User: The target is a WGR domain-containing protein from Eubacteriales, possibly just one domain of it: MEKRILISKILLFRDKIERWRICINYISNADFVLGYGFDKDKKMWKVYENNERGLKYEEYFKSEEEALEKLYKKVKFCYRTIK
The starting binder is an antibody Fv: VH: EVQLQQSGAELVKPGASVKLSCTASGFTITNRIIHWVKQRPEQGLEWIGRILPGKGYTKYDPKFQGKATITADTSSNTAYLQLSSLTSEDTAVYYCARGNDLYYWGQGTTLTVSS VL: DIVLTQSQKFMSTSVGDRVSVTCKASQNVYIALAWYQQKPGQSPKALIYSATTRASGVPDRFTGSGSGTDFTLTISNVQSEDLAEYFCQQGYTTLYTFGGGTKLEIK

Structure prediction before any mutation:
Amino acid sequence: MEKRILISKILLFRDKIERWRICINYISNADFVLGYGFDKDKKMWKVYENNERGLKYEEYFKSEEEALEKLYKKVKFCYRTIK
Amino acid sequence: EVQLQQSGAELVKPGASVKLSCTASGFTITNRIIHWVKQRPEQGLEWIGRILPGKGYTKYDPKFQGKATITADTSSNTAYLQLSSLTSEDTAVYYCARGNDLYYWGQGTTLTVSS
Amino acid sequence: DIVLTQSQKFMSTSVGDRVSVTCKASQNVYIALAWYQQKPGQSPKALIYSATTRASGVPDRFTGSGSGTDFTLTISNVQSEDLAEYFCQQGYTTLYTFGGGTKLEIK
């Protein structure tokens, strides 16, 4: 799937899971974030989740596409469970 | 349809405390982040803090630690901002807002602290 | 604290013109920058989030640009109803901060 299309699909959830901030291509330390970005230290793409206590989940990928696919799955799961 | 209805204007004396309310309609606040923002006349906006009402989790700007207490009552769908030990510096309009991007705003509550 | 500086406190323009409101962050906030419009006597209204994305119902004459530390809100074909104060806001950290505001006058 093209990067632009996948990002657009992810961002359609912005209003549906608004408790979460969806961070496209940057690492944020804010609370309640679902995001991905390039980790310059590891030289890999990171998918991450911050909750009320900071970083809860992180996973690393060699390609941006893999990270975006994972973020899309996490965003969809969040929508199904947030009610 | 989504609305945040705030309590009416308050005139209070220095040293007192006040509790401002923000009642939601068109949605349930339980799993939504509710923020409080201060706006002083002819000055900018200051973020006070926020709450996740269902879990009671709060965060505050350090400038408001000890001044502000944010609470919520999910049964009444209402968030609250309590301000203690009031001074003239607390005279402001106070807004509640919903969401990480502050997309929905209440109409504001004017607080006047006057001796 | 991340300080957001709107160096222009007041701007004057005419209907039909293009105007740009600037916001500079004291550190990299990537694209975690929003713009709000506050008309006299009203609550703030979201215009732009994530630096460039228009909020629902915002006319396309409002355009956000920039990333990192330098951000711009551009209003093309200015209308009389654009008389307002404009604020930038960063959400990169948990401690949200706002710019000092820019008041736009329409001649």
């Amino acid at each position: 799937m093209e990067k632009r299309i996948l990002i657009s699909k992810i961002l359609l959830f912005r209003d549906k899971i608004e408790r979460w901030r969806i961070c496209i291509n940057y690492i944020s330390n804010a609370d309640f974030v679902l995001g991905y970005g390039f980790d310059k230290d590891k030289k890999m793409w990171k998918v991450y989740e911050n909750n009320e206590r900071g970083l809860k989940y992180e996973e690393y990928f060699k390609s941006e596409e893999e990270a975006l696919e994972k973020l899309y799955k996490k965003v969809k799961f969040c929508y199904r469970t947030i009610k | 349809e989504v609305q945040l209805q705030q309590s009416g204007a308050e005139l209070v004396k220095p040293g007192a405390s006040v509790k401002l309310s923000c009642t939601a309609s068109g949605f349930t606040i339980t799993n939504r982040i509710i923020h409080w923002v201060k706006q002083r006349p002819e000055q900018g906006l200051e973020w006070i803090g926020r709450i996740l009402p269902g879990k009671g989790y709060t965060k505050y700007d350090p400038k408001f630690q000890g001044k502000a207490t944010i609470t919520a009552d999910t049964s009444s769908n209402t968030a609250y901002l309590q301000l203690s030990s009031l001074t003239s510096e607390d005279t402001a309009v106070y807004y509640c807002a919903r969401g990480n991007d502050l997309y929905y705003w209440g109409q504001g509550t004017t607080l006047t602290v006057s001796s | 604290d991340i300080v957001l500086t709107q160096s222009q406190k007041f701007m004057s323009t005419s209907v039909g013109d293009r105007v740009s409101v600037t916001c500079k962050a004291s550190q990299n906030v990537y694209i975690a920058l929003a713009w709000y419009q506050q008309k006299p006597g009203q609550s703030p209204k979201a215009l732009i989030y994530s630096a460039t994305t228009r909020a629902s119902g915002v006319p396309d004459r409002f355009t956000g640009s920039g990333s990192g530390t330098d951000f711009t809100l551009t209003i093309s074909n200015v209308q009389s109803e654009d008389l307002a104060e404009y604020f930038c806001q960063q959400g990169y950290t948990t401690l949200y901060t706002f710019g000092g505001g820019t008041k736009l006058e329409i001649k």
How does it sit?

Expert: All structures and binding effects here are computed estimates that would need experimental confirmation. Numbering runs sequentially along each chain.

In CDR-H3, VH R98 forms a salt bridge with target E18, VH D101 pairs with target R14 and R21, and VH N100 hydrogen-bonds to the backbone of target R19 and F32. VH I33 and L52 rest against those same residues, VH R50 and K59 pair with target D31, and VH Y57 meets target E52. CDR-L1 gathers around target Y26, while CDR-L3 reaches target R21, S28 and D31. Each design is compared with the parent, the best one so far.

User: Could VH G99D with VL Y92L weaken the interaction?

Expert: Yes, it likely weakens it greatly, so the parent stays. VH G99 in CDR-H3 grazes target E18, and VL Y92 in CDR-L3 lies against target S28. The new design has no reliable pose, so its contacts are unknown. An aspartate might repel target E18, but either replacement could be responsible.

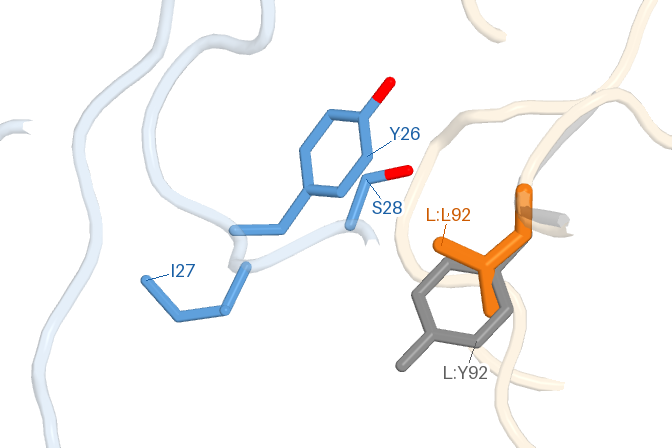
VL Y92L laid onto the parent's pose near target Y26, I27 and S28, with the old side chain gray, the new one orange and target residues blue. Here and below, any dashes link polar atoms that lie close in one sampled model; the description keeps to bonds found in a majority of the models.

User: With VL T93I, is binding tightened or loosened?

Expert: Seemingly neither in the prediction, and the parent is kept. This CDR-L3 threonine only brushes target N29 and A30, and isoleucine only brushes A30. The extra hydrophobic surface probably finds little to cover.

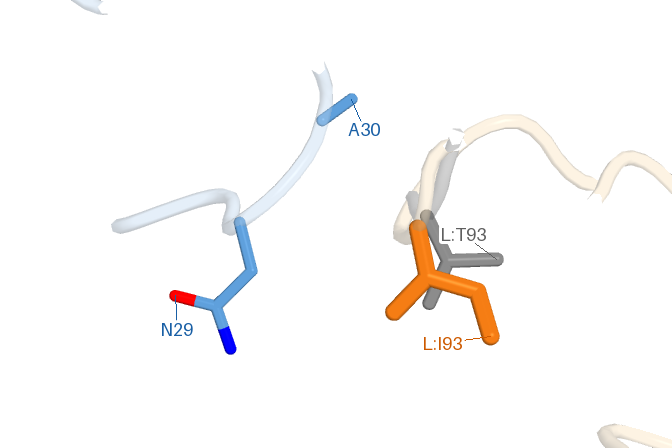
VL T93I beside target N29 and A30.

User: Comment on whether VL S50D favours or disfavours binding.

Expert: It is predicted to favour binding, and becomes the parent. The CDR-L2 serine has no lasting contact, whereas aspartate forms a salt bridge with target R14. That charge pairing plausibly outweighs the lost hydrogen bond from VL Y49 to the same arginine.

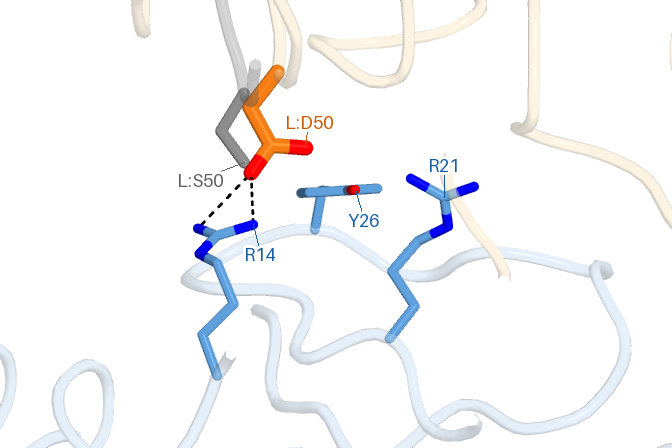
VL S50D with target R14, R21 and Y26.

User: Does VL Y92F make the binder stick better?

Expert: No, modelled binding stays roughly where it is, so tyrosine remains. Phenylalanine drops the hydrogen bond to the backbone of target I27, but keeps the contact with target S28 and leans on target Y26. The ring seems to matter more than its hydroxyl.

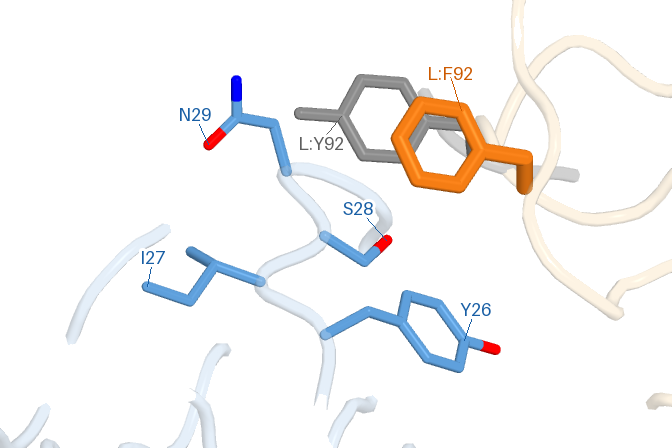
VL Y92F with target Y26, I27, S28 and N29.

User: What's the binding verdict on VL Y49N?

Expert: Unfavorable: weaker predicted binding, and it is dropped. This framework tyrosine lies against target R14, which the shorter asparagine hardly reaches. The salt bridge from VH D101 to target R21 also goes. An aromatic face probably supports the arginine better than a small amide does.

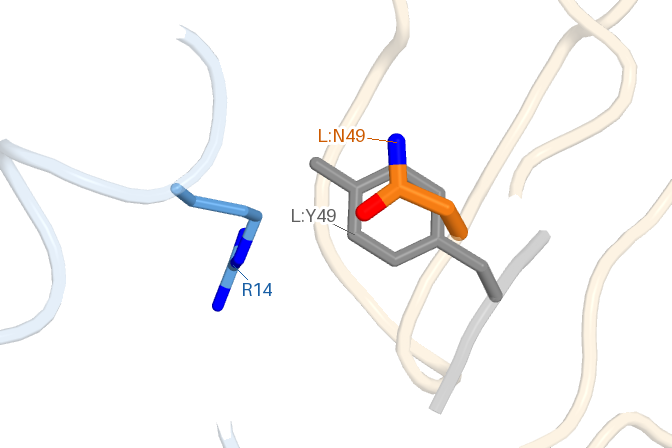
VL Y49N beside target R14.

User: Could VL I31M weaken the interaction?

Expert: Unlikely; it is expected to strengthen it, and this design becomes the parent. The local contacts don't explain why, since this CDR-L1 isoleucine rests on target Y26 and methionine only skims it. VH N100 and the VL G91 backbone gain contacts with target R21, so the benefit may be indirect.

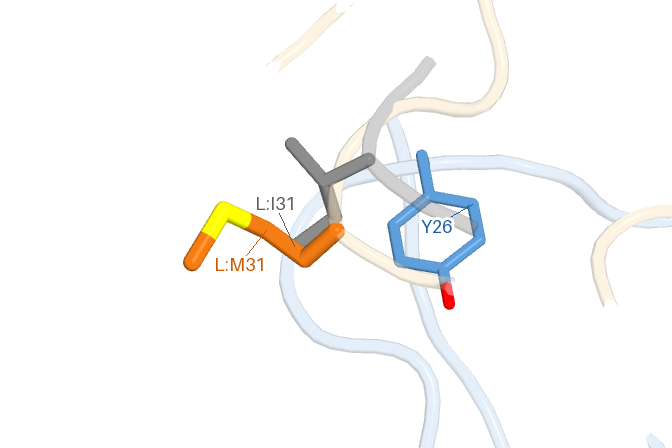
VL I31M beside target Y26.

User: With VH Y57W, is binding tightened or loosened?

Expert: Loosened, by the look of the prediction, so the parent stands. The CDR-H2 tyrosine touches target E52 and R53 and hydrogen-bonds to R53. Tryptophan keeps E52 and reaches target F32, but gives up R53, while VH R98 loses its salt bridge with target E18. In these surroundings, the new contact apparently fails to cover the losses.

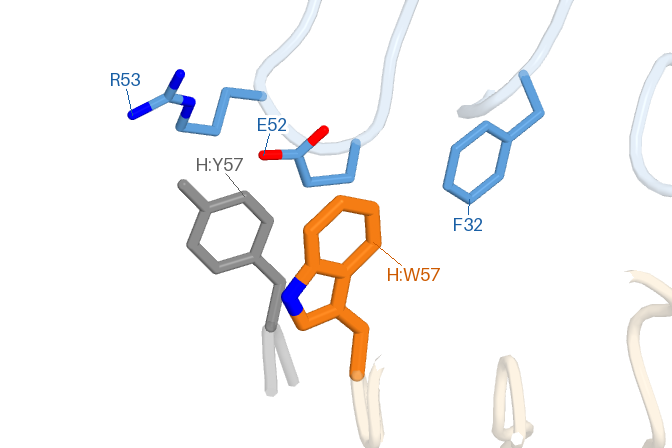
VH Y57W with target F32, E52 and R53.

User: Comment on how VH G99H with VH N100D affects binding.

Expert: The pair strongly disfavours predicted binding and is discarded. VH N100 bonds to target R21 and the backbone of R19 and F32, and nestles against target W20. Neither new residue holds a lasting contact, and salt bridges from VH R98 and D101 are lost. Aspartate lacks asparagine's side-chain hydrogen-bond donor, and histidine may crowd the loop, but their effects can't be separated.

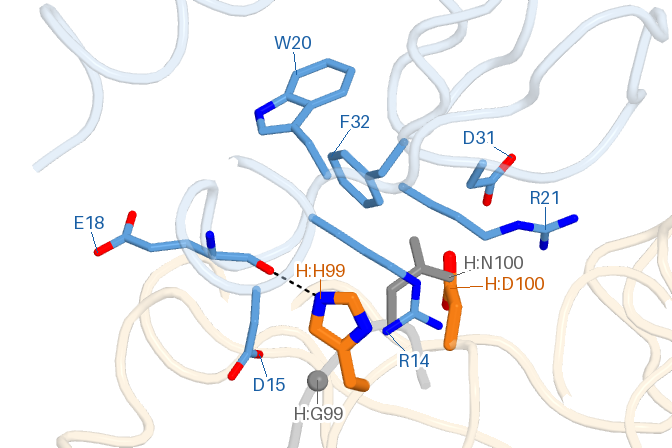
VH N100D and G99H with target R14, D15, E18, W20, R21, D31 and F32.

User: Does VH R50D with VL G91A make the binder stick better?

Expert: No, computed binding is worse, and neither is kept. In CDR-H2, the reversed charge removes a salt bridge with target D31 and may repel that residue. In CDR-L3, alanine loses the glycine's backbone hydrogen bond to target R21. Either loss could account for the result.

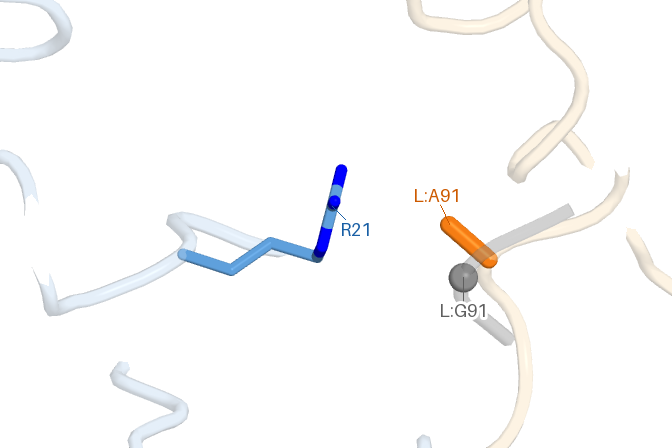
VL G91A beside target R21.

User: What's the verdict on VH N100T with VL G91W?

Expert: Unfavorable: binding is predicted to weaken, leaving the parent in place. Threonine bonds to the backbone of target E18 instead of R19 and F32. Tryptophan presses against target R21 but loses the glycine's backbone bond to it. Added bulk may be a poor trade for those hydrogen bonds, though neither replacement is tested alone.

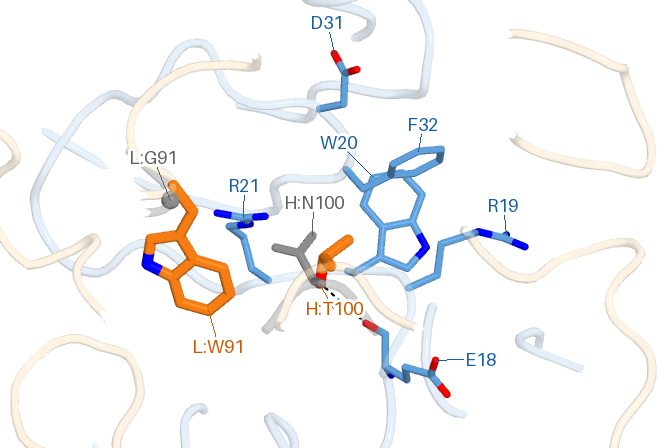
VH N100T and VL G91W with target E18, R19, W20, R21, D31 and F32.

User: Could VL D50P weaken the interaction?

Expert: Yes, the prediction is much weaker binding, so aspartate stays. Proline gives up the salt bridge with target R14 and only grazes that residue and target L11. VL Y49 also leaves R14, and VH N100 and D101 lose bonds to target R21. Beyond removing the charge, proline's rigid backbone may disturb neighbouring contacts.

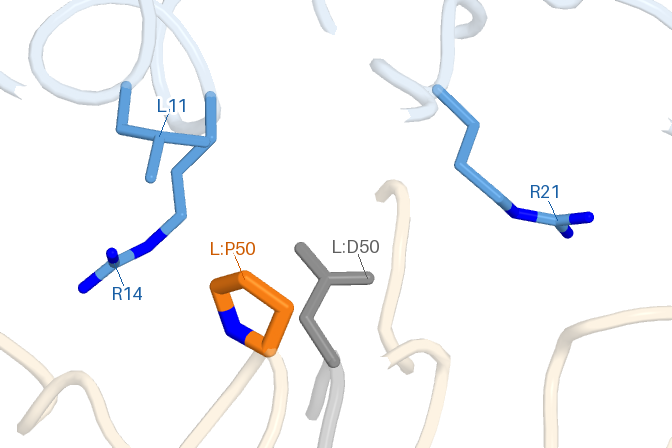
VL D50P with target L11, R14 and R21.

User: With VH Y57L, is binding tightened or loosened?

Expert: Loosened, according to the model, and it is not carried forward. Leucine still touches target E52 but loses all contact with target R53. A shorter, nonaromatic side chain probably covers too little of this patch.

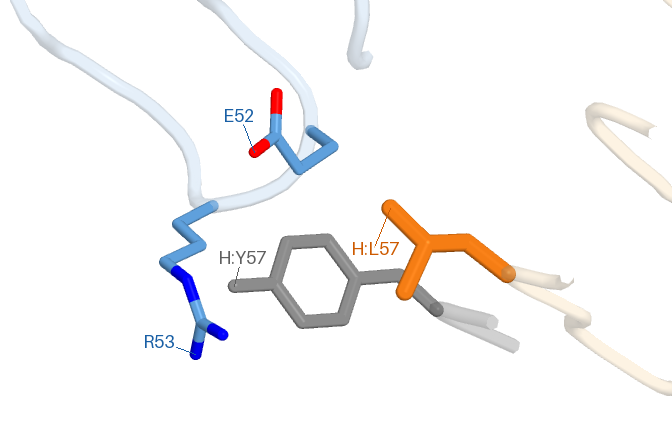
VH Y57L with target E52 and R53.

User: Comment on how VL Y30P with VL D50S affects binding.

Expert: The pair is expected to disfavour binding, so the parent is unchanged. Proline in CDR-L1 still contacts target Y26, as tyrosine does. Serine loses the salt bridge with target R14, and those from VH R98 to target E18 and VH D101 to target R21 also go. This fits the earlier benefit of aspartate, though proline may contribute.

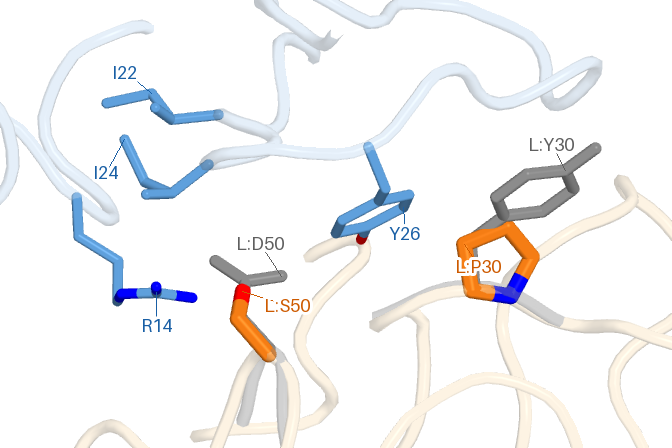
VL D50S and Y30P near target R14, I22, I24 and Y26, with the parent laid onto the new pose.

User: Does VH Y103N with VL T53I make the binder stick better?

Expert: Yes, it improves predicted binding, and both enter the parent. Neither original residue has a lasting contact. Isoleucine in CDR-L2 now settles against target L11, a helix residue, while asparagine in CDR-H3 lightly touches target D15 and E18. The hydrophobic pairing is a plausible explanation, but neither replacement can be credited alone.

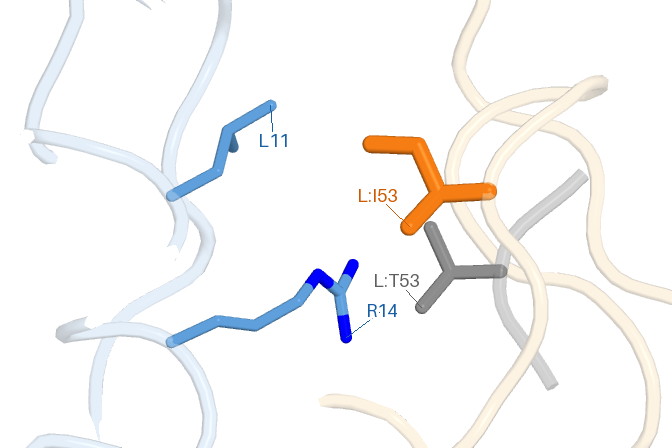
VL T53I with target L11 and R14.

User: What's the verdict on VH Y57I with VL G91Y?

Expert: Unfavorable: weaker binding in the model, and both are dropped. Isoleucine retains the contact with target E52. The new tyrosine keeps the backbone bond to target R21 and also lies against it, yet VH N100 loses contacts with target E18, R19 and W20. The added ring may displace CDR-H3, or isoleucine may share leucine's shortcomings.

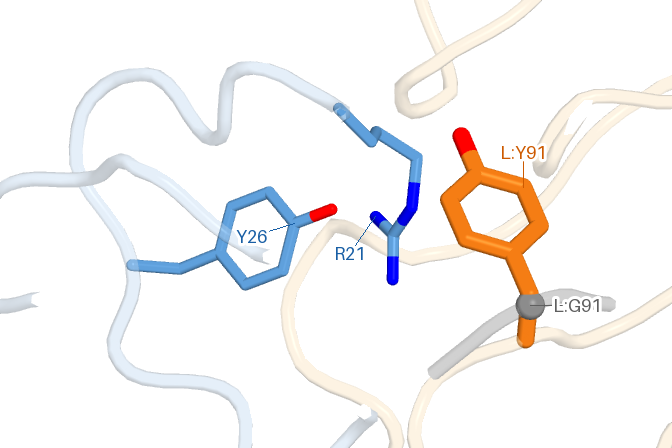
VL G91Y with target R21 and Y26.

User: Could VH N100H weaken the interaction?

Expert: Yes, it likely weakens it, so asparagine stays. Histidine still touches target W20 and R21 and bonds to the backbone of target R19, but the backbone bonds with target E18 and F32 vanish. VH I33 also comes away from F32. The compact amide seems to fit this site better than a ring.

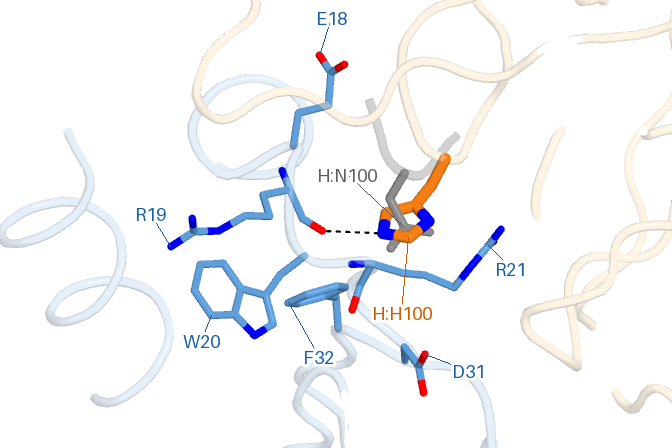
VH N100H with target E18, R19, W20, R21, D31 and F32.

User: With VH G99L and VL D50S, is binding tightened or loosened?

Expert: Greatly loosened, by the look of the prediction, and the parent is retained. Leucine loses the glycine's light touch on target E18, serine gives up the salt bridge with target R14, and the binder shifts. Salt bridges from VH R32 to target E18 and VH K59 to target D31 also break. Every design replacing VH G99 fares very badly, suggesting the loop needs glycine's small size or flexibility, although each carries a second replacement.

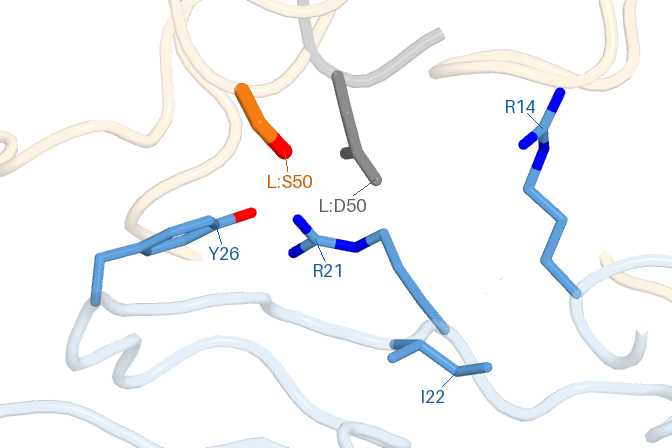
VL D50S with target R14, R21, I22 and Y26.

User: Comment on how VH L52V with VH Y57W affects binding.

Expert: The pair is predicted to favour binding, and becomes the parent. In CDR-H2, leucine touches target F32, while valine touches both F32 and R19. Tryptophan adds F32 to the tyrosine's contact with target E52, and VH R50 closes against F32 too.

Tryptophan alone does worse in an earlier parent, so the smaller valine may make room for it. However, valine is never tested alone, and this parent also differs in other ways: its tyrosine already has no bond to target R53 to lose.

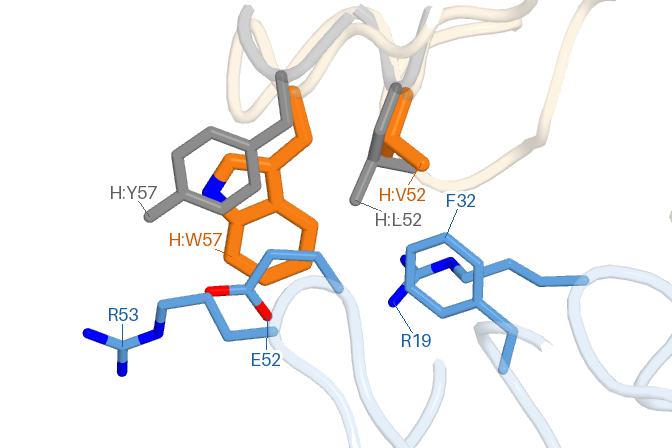
VH Y57W and L52V with target R19, F32, E52 and R53.

User: Which design is best overall?

Expert: That last one, with far stronger predicted binding than the start. It carries VH L52V, Y57W and Y103N, plus VL I31M, S50D and T53I.

Its sequence is: VH: EVQLQQSGAELVKPGASVKLSCTASGFTITNRIIHWVKQRPEQGLEWIGRIVPGKGWTKYDPKFQGKATITADTSSNTAYLQLSSLTSEDTAVYYCARGNDLNYWGQGTTLTVSS VL: DIVLTQSQKFMSTSVGDRVSVTCKASQNVYMALAWYQQKPGQSPKALIYDATIRASGVPDRFTGSGSGTDFTLTISNVQSEDLAEYFCQQGYTTLYTFGGGTKLEIK

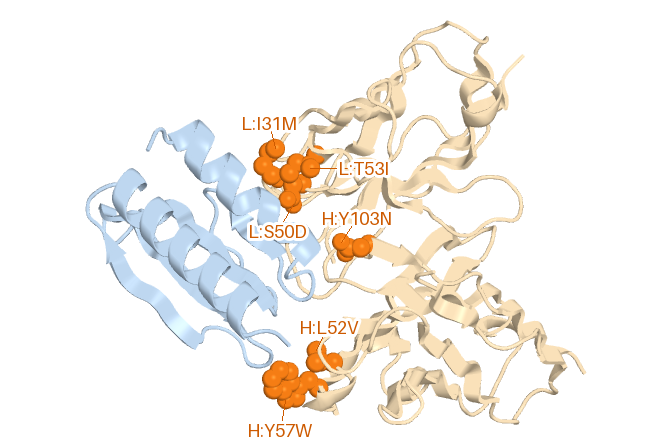
The whole final complex, with the target pale blue, the binder pale orange and side chains that differ from the start as orange spheres.

User: What does this target want from a binder?

Expert: The predictions favor matched charges around a close-fitting CDR-H3. Target R14 and R21 take acidic partners at VL D50 and VH D101, with the ring of VL Y49 against R14. Target E18 takes basic partners at VH R32 and R98, and target D31 at VH R50 and K59. Between them, the amide of VH N100 bonds to the backbone of target R19 and F32.

Nonpolar contacts complete the fit. Target F32 is covered by VH I33, V52 and W57, with the tryptophan favored only in the design that also has valine. Target L11 meets VL I53, and target Y26 meets VL Y30, A32 and Y92, where phenylalanine serves about equally well. Methionine is favored at VL 31, for unclear reasons.

The predictions argue against removing the charge at VL 50, shrinking VL Y49, replacing VH N100 or putting an aliphatic residue at VH 57. On the less certain evidence of paired replacements, they also favor keeping VH R50 and leaving VH G99 and VL G91 as glycines.